Nanobody design against the bacterial molybdopterin synthase sulfur carrier subunit

Target sequence: MGIKVLLFAGLRDAAGGDSIELQTAVATVAELRTALRVEFPELATQVFKVAVDHCYAADGQALATGCEIALIPPVSGG

Starting nanobody, numbered sequentially along the chain: EVQLVESGGGVVQPGGSLRLSCVASRITVSDNAMAWYRQTPGNQRDWLATIYKSGRLSYADSVKGRFTVSRDNAKNTVYLQMNSLRPEDTALYYCRDGDSDYWGQGTLVTVSS

Predicted complex (target, then binder):
Amino acid sequence: MGIKVLLFAGLRDAAGGDSIELQTAVATVAELRTALRVEFPELATQVFKVAVDHCYAADGQALATGCEIALIPPVSGG
Amino acid sequence: EVQLVESGGGVVQPGGSLRLSCVASRITVSDNAMAWYRQTPGNQRDWLATIYKSGRLSYADSVKGRFTVSRDNAKNTVYLQMNSLRPEDTALYYCRDGDSDYWGQGTLVTVSS
């Protein structure tokens, strides 16, 4: 039922953990972004790219059952 | 200047029912993911339910089967029907436009004998 989403860097602090579980079924990356904003409002102000199975994914990309999802914050050069 | 106004909160006995309303202005509820949350003192807001643009519904496990989200596009209003209420459902309830960071003022629900 839930979809596990891996978090890195400042996203871990914002969400309070290394991963989160979405309760919403989503078919595309765009739907994933909406579900993240809704279910985890702490992430609504965060900037990140979505990686699916270790590859950056566009908003229209379909999500296969069992895929690995990660939220990758922008690289900081300091 | 998006405004979301919640209403329908009140005092109800355990096992009772309430329907909350969220009237929106400056946005169209059918064009946005609209969601309900609740908050108890000293805690973060907990997500409860979402109605998506498509009409698809999603619920947190804690309320699944007891709460139902719906909308009336003609009235630009989102509803949360709460059945089988329990004392732990006592909270301030908020609606939110999930595509932006706009929150309502909240409506208080107290479940007590």

All structures here were predicted, and every verdict on binding was computed from them rather than measured.

Step 1. The triple mutation A33F/Y52T/G98Q was predicted to be harmful relative to the starting nanobody, which served as the first template. It added an aromatic ring to CDR1, removed one from CDR2 and gave a CDR3 glycine a polar side chain. Neither design could be placed reliably on the target, so no contact explained the difference, and the template stayed as it was.

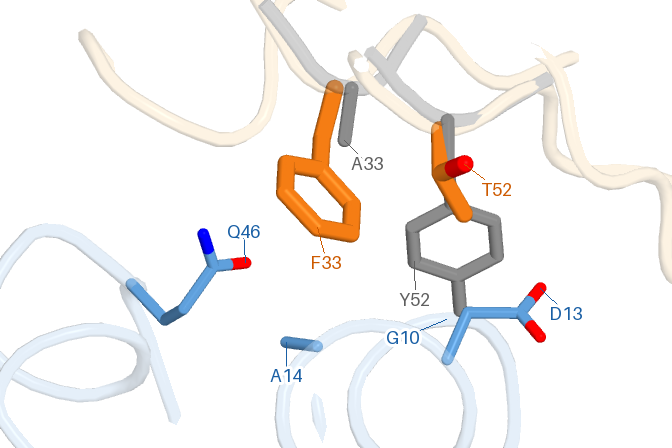
Overlay of Y52T and A33F near target Gly10, Asp13, Ala14 and Gln46, with old side chains in gray, new ones in orange and target residues in blue. In every panel, a dashed line is a polar contact in that particular model; only those that persist from model to model count as bonds in the text.

Step 2. R96W, in CDR3, was computed to be unfavorable. Exchanging a flexible, positively charged side chain for a broad aromatic one left the nanobody still without a well-defined position on the target. Arg96 was kept.

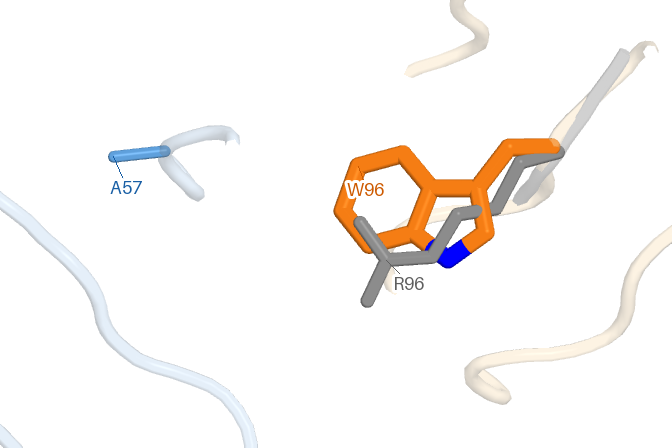
Overlay of R96W near target Ala57.

Step 3. S58N/R96L/G98Y was predicted to weaken binding. These mutations put an amide in CDR2 and made CDR3 more hydrophobic, but no dependable binding mode appeared. None could be blamed individually, and all three were dropped.

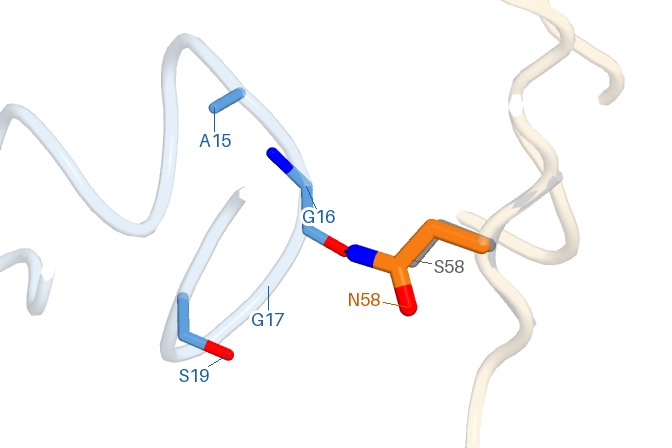
Overlay of S58N near target Ala15, Gly16, Gly17 and Ser19.

Step 4. The CDR2 mutation S58G was predicted to be harmful. Glycine removed a hydroxyl group and allowed the backbone more freedom, but with the complex uncertain before and after, the result could not be traced to an interaction. The template was unchanged.

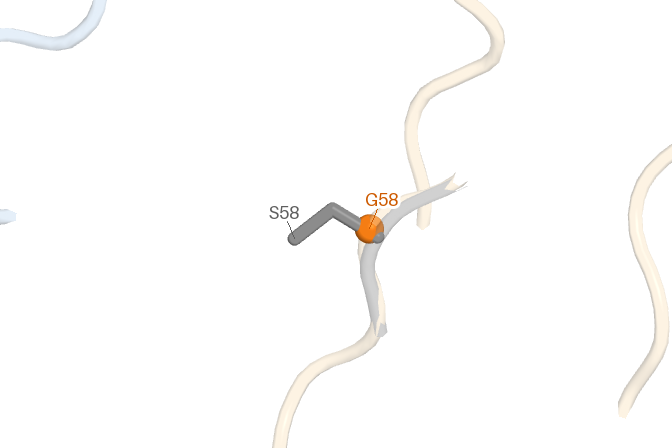
Overlay of S58G, with no target residue near enough to be shown.

Step 5. Y52L, also in CDR2, was computed to be unfavorable. Leucine offered a smaller, purely nonpolar side chain in place of the tyrosine ring and its hydroxyl. Again there was no trustworthy interface to interpret, and the starting sequence remained the template.

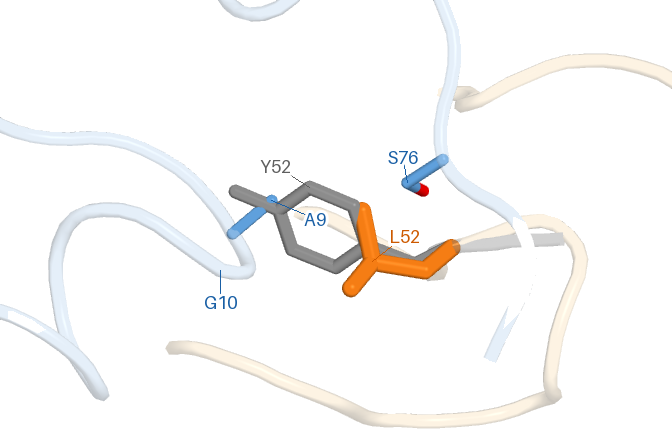
Overlay of Y52L near target Ala9, Gly10 and Ser76.

Step 6. K53E, a charge reversal in CDR2, was predicted to be helpful. The nanobody now took up a defined position, although Glu53 itself made no consistent contact with the target. In CDR2, Tyr52 lay against target Thr24 and Thr34, and Ser58 against target Thr24. In CDR3, Arg96 hydrogen-bonded to the backbone of target Arg37 and rested on target Pro41, while Asp99 formed a salt bridge with that same Arg37. The benefit was presumably indirect, perhaps arising from the altered charge of the loop. This variant became the template.

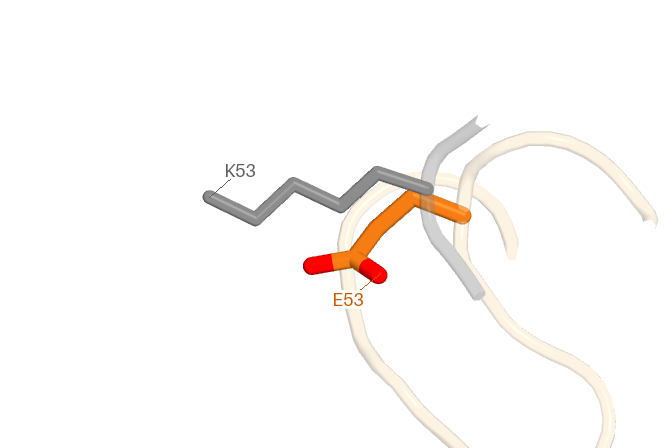
Close-up of K53E, with no target residue near enough to be shown.

Step 7. R56F was predicted to weaken binding. Binder Arg56, in CDR2, had only grazed Thr24 and Ala25 in a target loop, and phenylalanine packed against both. However, binder Ser58 lost its contact with target Thr24. The rigid ring may have gained its packing at a neighbor's expense, a reminder to look beyond the mutated residue. Arg56 was retained.

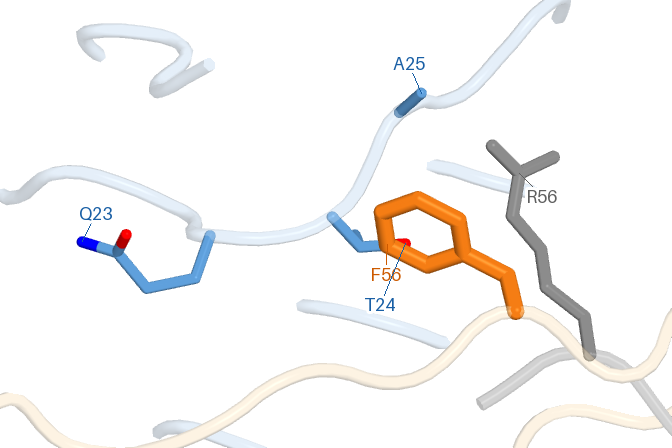
Close-up of R56F with target Gln23, Thr24 and Ala25.

Step 8. Y52L/R96W/D99Q was predicted to strengthen binding. Binder Leu52 kept the tyrosine's contact with target Thr24 and exchanged Thr34 for Glu31 and Ala35 on the target helix. Binder Trp96 gave up the arginine's hydrogen bond but covered target Ala44 as well as Pro41, and binder Gln99 only brushed target Arg37, where aspartate had made a salt bridge. Elsewhere, binder Arg56 gained a salt bridge with target Glu31, while binder Ala33 and Ser58 came to rest on target Val38 and Gln23, respectively. The new packing and charge pairing plausibly outweighed the polar contacts lost, though no single mutation could be credited. Y52L and R96W had each been unfavorable alone in the starting sequence, which suggested that their effects depended on context. All three mutations joined K53E in the template.

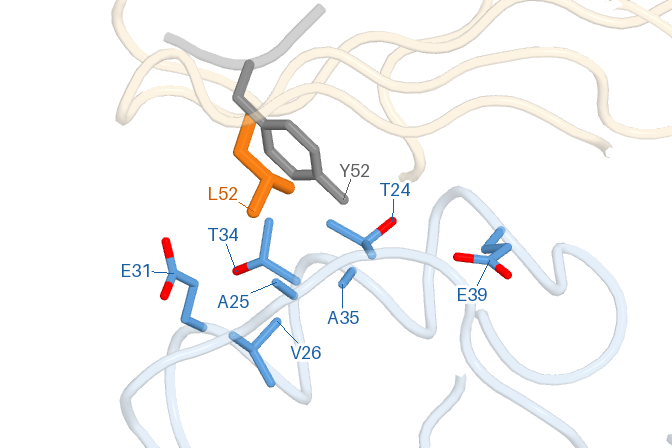
Close-up of Y52L with target residues including Thr24, Glu31, Thr34 and Ala35.

Step 9. D97I, in CDR3, was computed to be strongly unfavorable. Binder Asp97 had made only a glancing contact with target Val38, yet with isoleucine the nanobody no longer had a reliable placement. So small a contact did not explain so large a loss. The aspartate may have supported the shape of the loop or suited a solvent-exposed position, and it was kept.

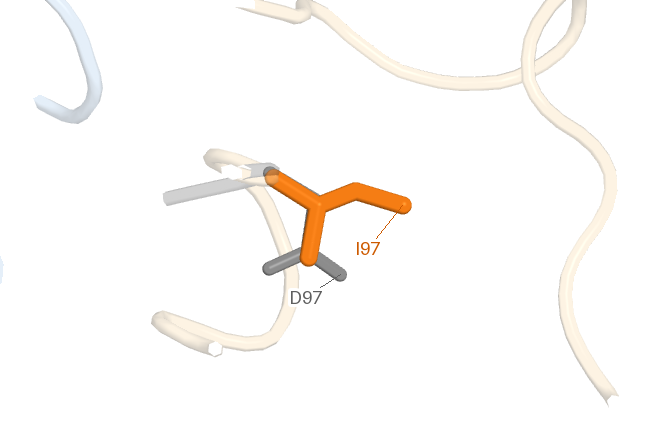
Overlay of D97I, with no target residue near enough to be shown.

Step 10. L52M/R56M/S58Y, all within CDR2, was predicted to weaken binding greatly. In the template, Leu52 had packed between the target's loop and helix, Arg56 had paired with target Glu31, and Ser58 had lain against target Gln23 and Thr24, hydrogen-bonding to the latter. The variant had no well-defined interface. Methionine could not replace the salt bridge, and tyrosine may have been too bulky at position 58, but the effects could not be separated. The set was discarded.

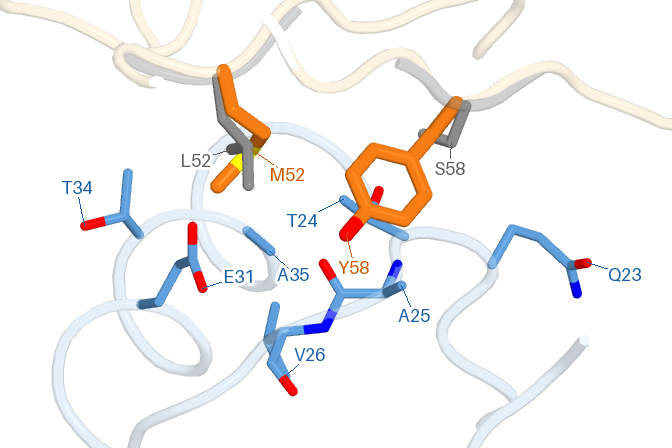
Overlay of S58Y and L52M with target residues including Gln23, Thr24, Glu31 and Ala35.

Step 11. S58P was predicted to be very harmful. Where the serine had packed on target Gln23 and Thr24 and supplied a hydrogen bond, proline left the whole complex uncertain. Its ring restricts the backbone and removes the amide hydrogen, so it may have distorted the stretch of CDR2 running beside the target loop. The template kept its serine.

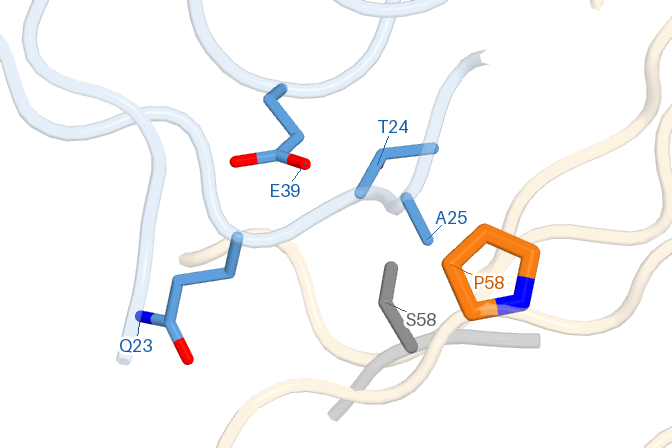
Close-up of S58P with target Gln23, Thr24, Ala25 and Glu39.

Step 12. The CDR3 mutation Q99H was computed to be unfavorable. Histidine packed against target Arg37 and hydrogen-bonded to it, whereas glutamine had scarcely reached it. Meanwhile, binder Thr50 traded its contact with target Val38 for packing and a hydrogen bond with Glu39, and binder Trp96 traded target Ala44 for Val38. The contacts gave no clear reason for the outcome, but they showed that new hydrogen bonds did not guarantee a better prediction. Gln99 stayed.

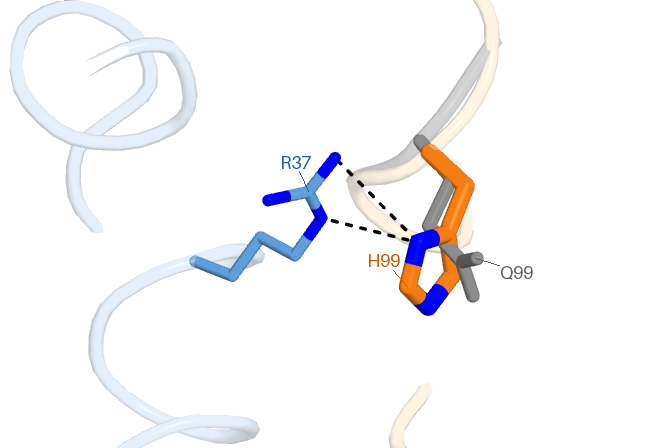
Close-up of Q99H with target Arg37.

Step 13. L52R was predicted to weaken binding sharply. Leucine had fitted against target Thr24, Glu31 and Ala35, and with arginine no convincing binding mode remained. Although target Glu31 offered an opposite charge, it was already paired with binder Arg56. The site probably suited compact nonpolar packing better than a long, charged group that is costly to remove from water. Leu52 was retained.

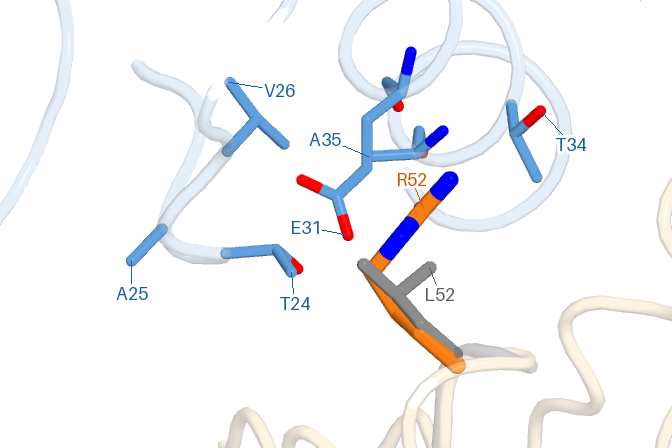
Overlay of L52R with target residues including Thr24, Glu31 and Ala35.

Step 14. W96I was predicted to be harmful. The smaller isoleucine touched target Val38 instead of Pro41 and Ala44. Binder Tyr37 gained a hydrogen bond to the backbone of target Glu39, and binder Glu53 met target Thr34, but these did not compensate. Reaching Pro41 may have mattered, since aromatic faces stack well on proline rings. The template kept Trp96.

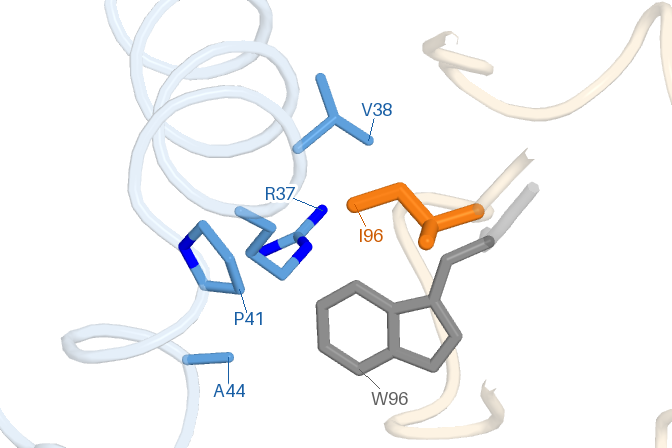
Close-up of W96I with target Arg37, Val38, Pro41 and Ala44.

Step 15. A33D, in CDR1, was computed to be highly unfavorable. The alanine's methyl group had rested on target Val38, and with aspartate the nanobody could no longer be positioned with confidence. A likely reason was that a larger, charged group was pressed against a hydrophobic side chain that could offer it no hydrogen bond. The mutation was dropped.

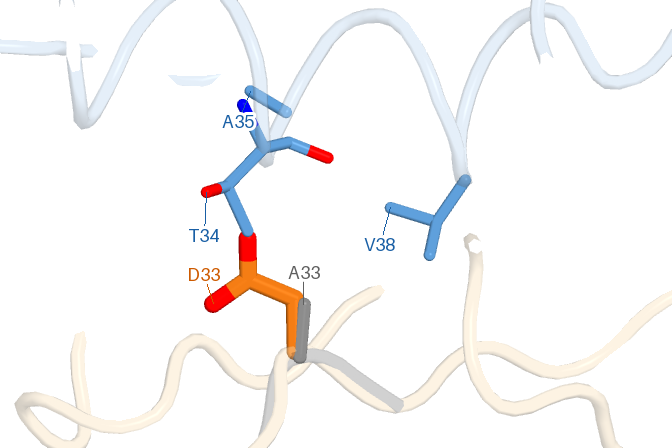
Overlay of A33D with target Thr34, Ala35 and Val38.

Step 16. The CDR2 mutation S58G was predicted to be helpful. Glycine lost the serine's hydrogen bond to target Thr24 and only skimmed Gln23 and Thr24, and binder Trp96 lost target Ala44. In return, binder Thr50 packed on target Thr24, and binder Arg56 on target Ala25 and Val26. Removing the side chain may have let the rest of CDR2 settle against the target loop, consistent with the poor result for rigid proline. The same mutation had been unfavorable in step 4, when there was no defined interface to refine. This time it was carried forward.

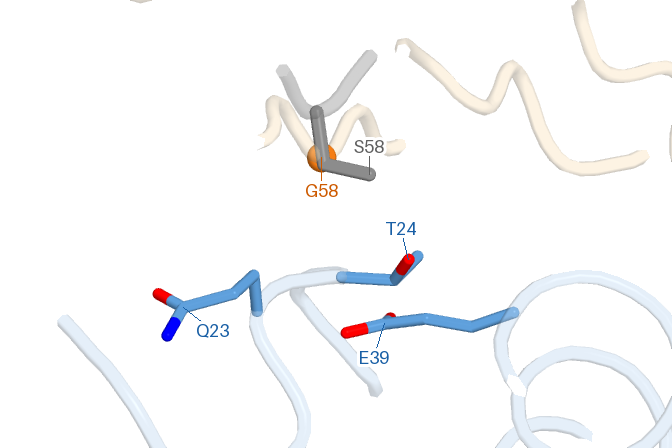
Close-up of S58G with target Gln23, Thr24 and Glu39.

The best design overall carried Y52L/K53E/S58G/R96W/D99Q. It had a confidently modelled interface and was predicted to bind far better than the starting nanobody.

Final sequence: EVQLVESGGGVVQPGGSLRLSCVASRITVSDNAMAWYRQTPGNQRDWLATILESGRLGYADSVKGRFTVSRDNAKNTVYLQMNSLRPEDTALYYCWDGQSDYWGQGTLVTVSS

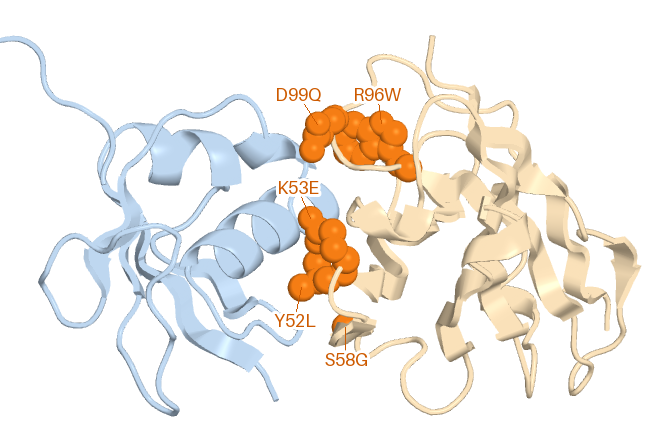
The whole final complex, with the target in pale blue, the nanobody in pale orange and the side chains that differ from the start as orange spheres.

The predictions favored a binder covering the target loop from Gln23 to Val26 and the helical surface from Glu31 to Pro41. CDR2 carried much of this interface, with a compact hydrophobic leucine at position 52, a positive Arg56 and a hydrogen-bonding Ser54 facing target Glu31, and a backbone hydrogen bond from Leu57 to target Ala25. Once this arrangement existed, glycine was preferred at binder position 58. Glutamate was preferred to lysine at position 53, apparently for indirect reasons.

Target Val38 was surrounded by the binder's small Ala33, Ala35 and Thr50 side chains, with framework Tyr37 hydrogen-bonding to its backbone. Large aromatic residues of the binder completed the interface, Trp47 on target Gln23 and Glu39, and Trp96 on target Pro41.

The predictions argued against charge at the binder's nonpolar contacts, as with Asp33 or Arg52, and against proline at position 58. They also disfavored replacing Arg56 with a hydrophobic residue, changing Trp96 or Asp97 to isoleucine, and putting histidine at position 99. On this target, the modelled fit of the whole surface appeared to count for more than any one added hydrogen bond.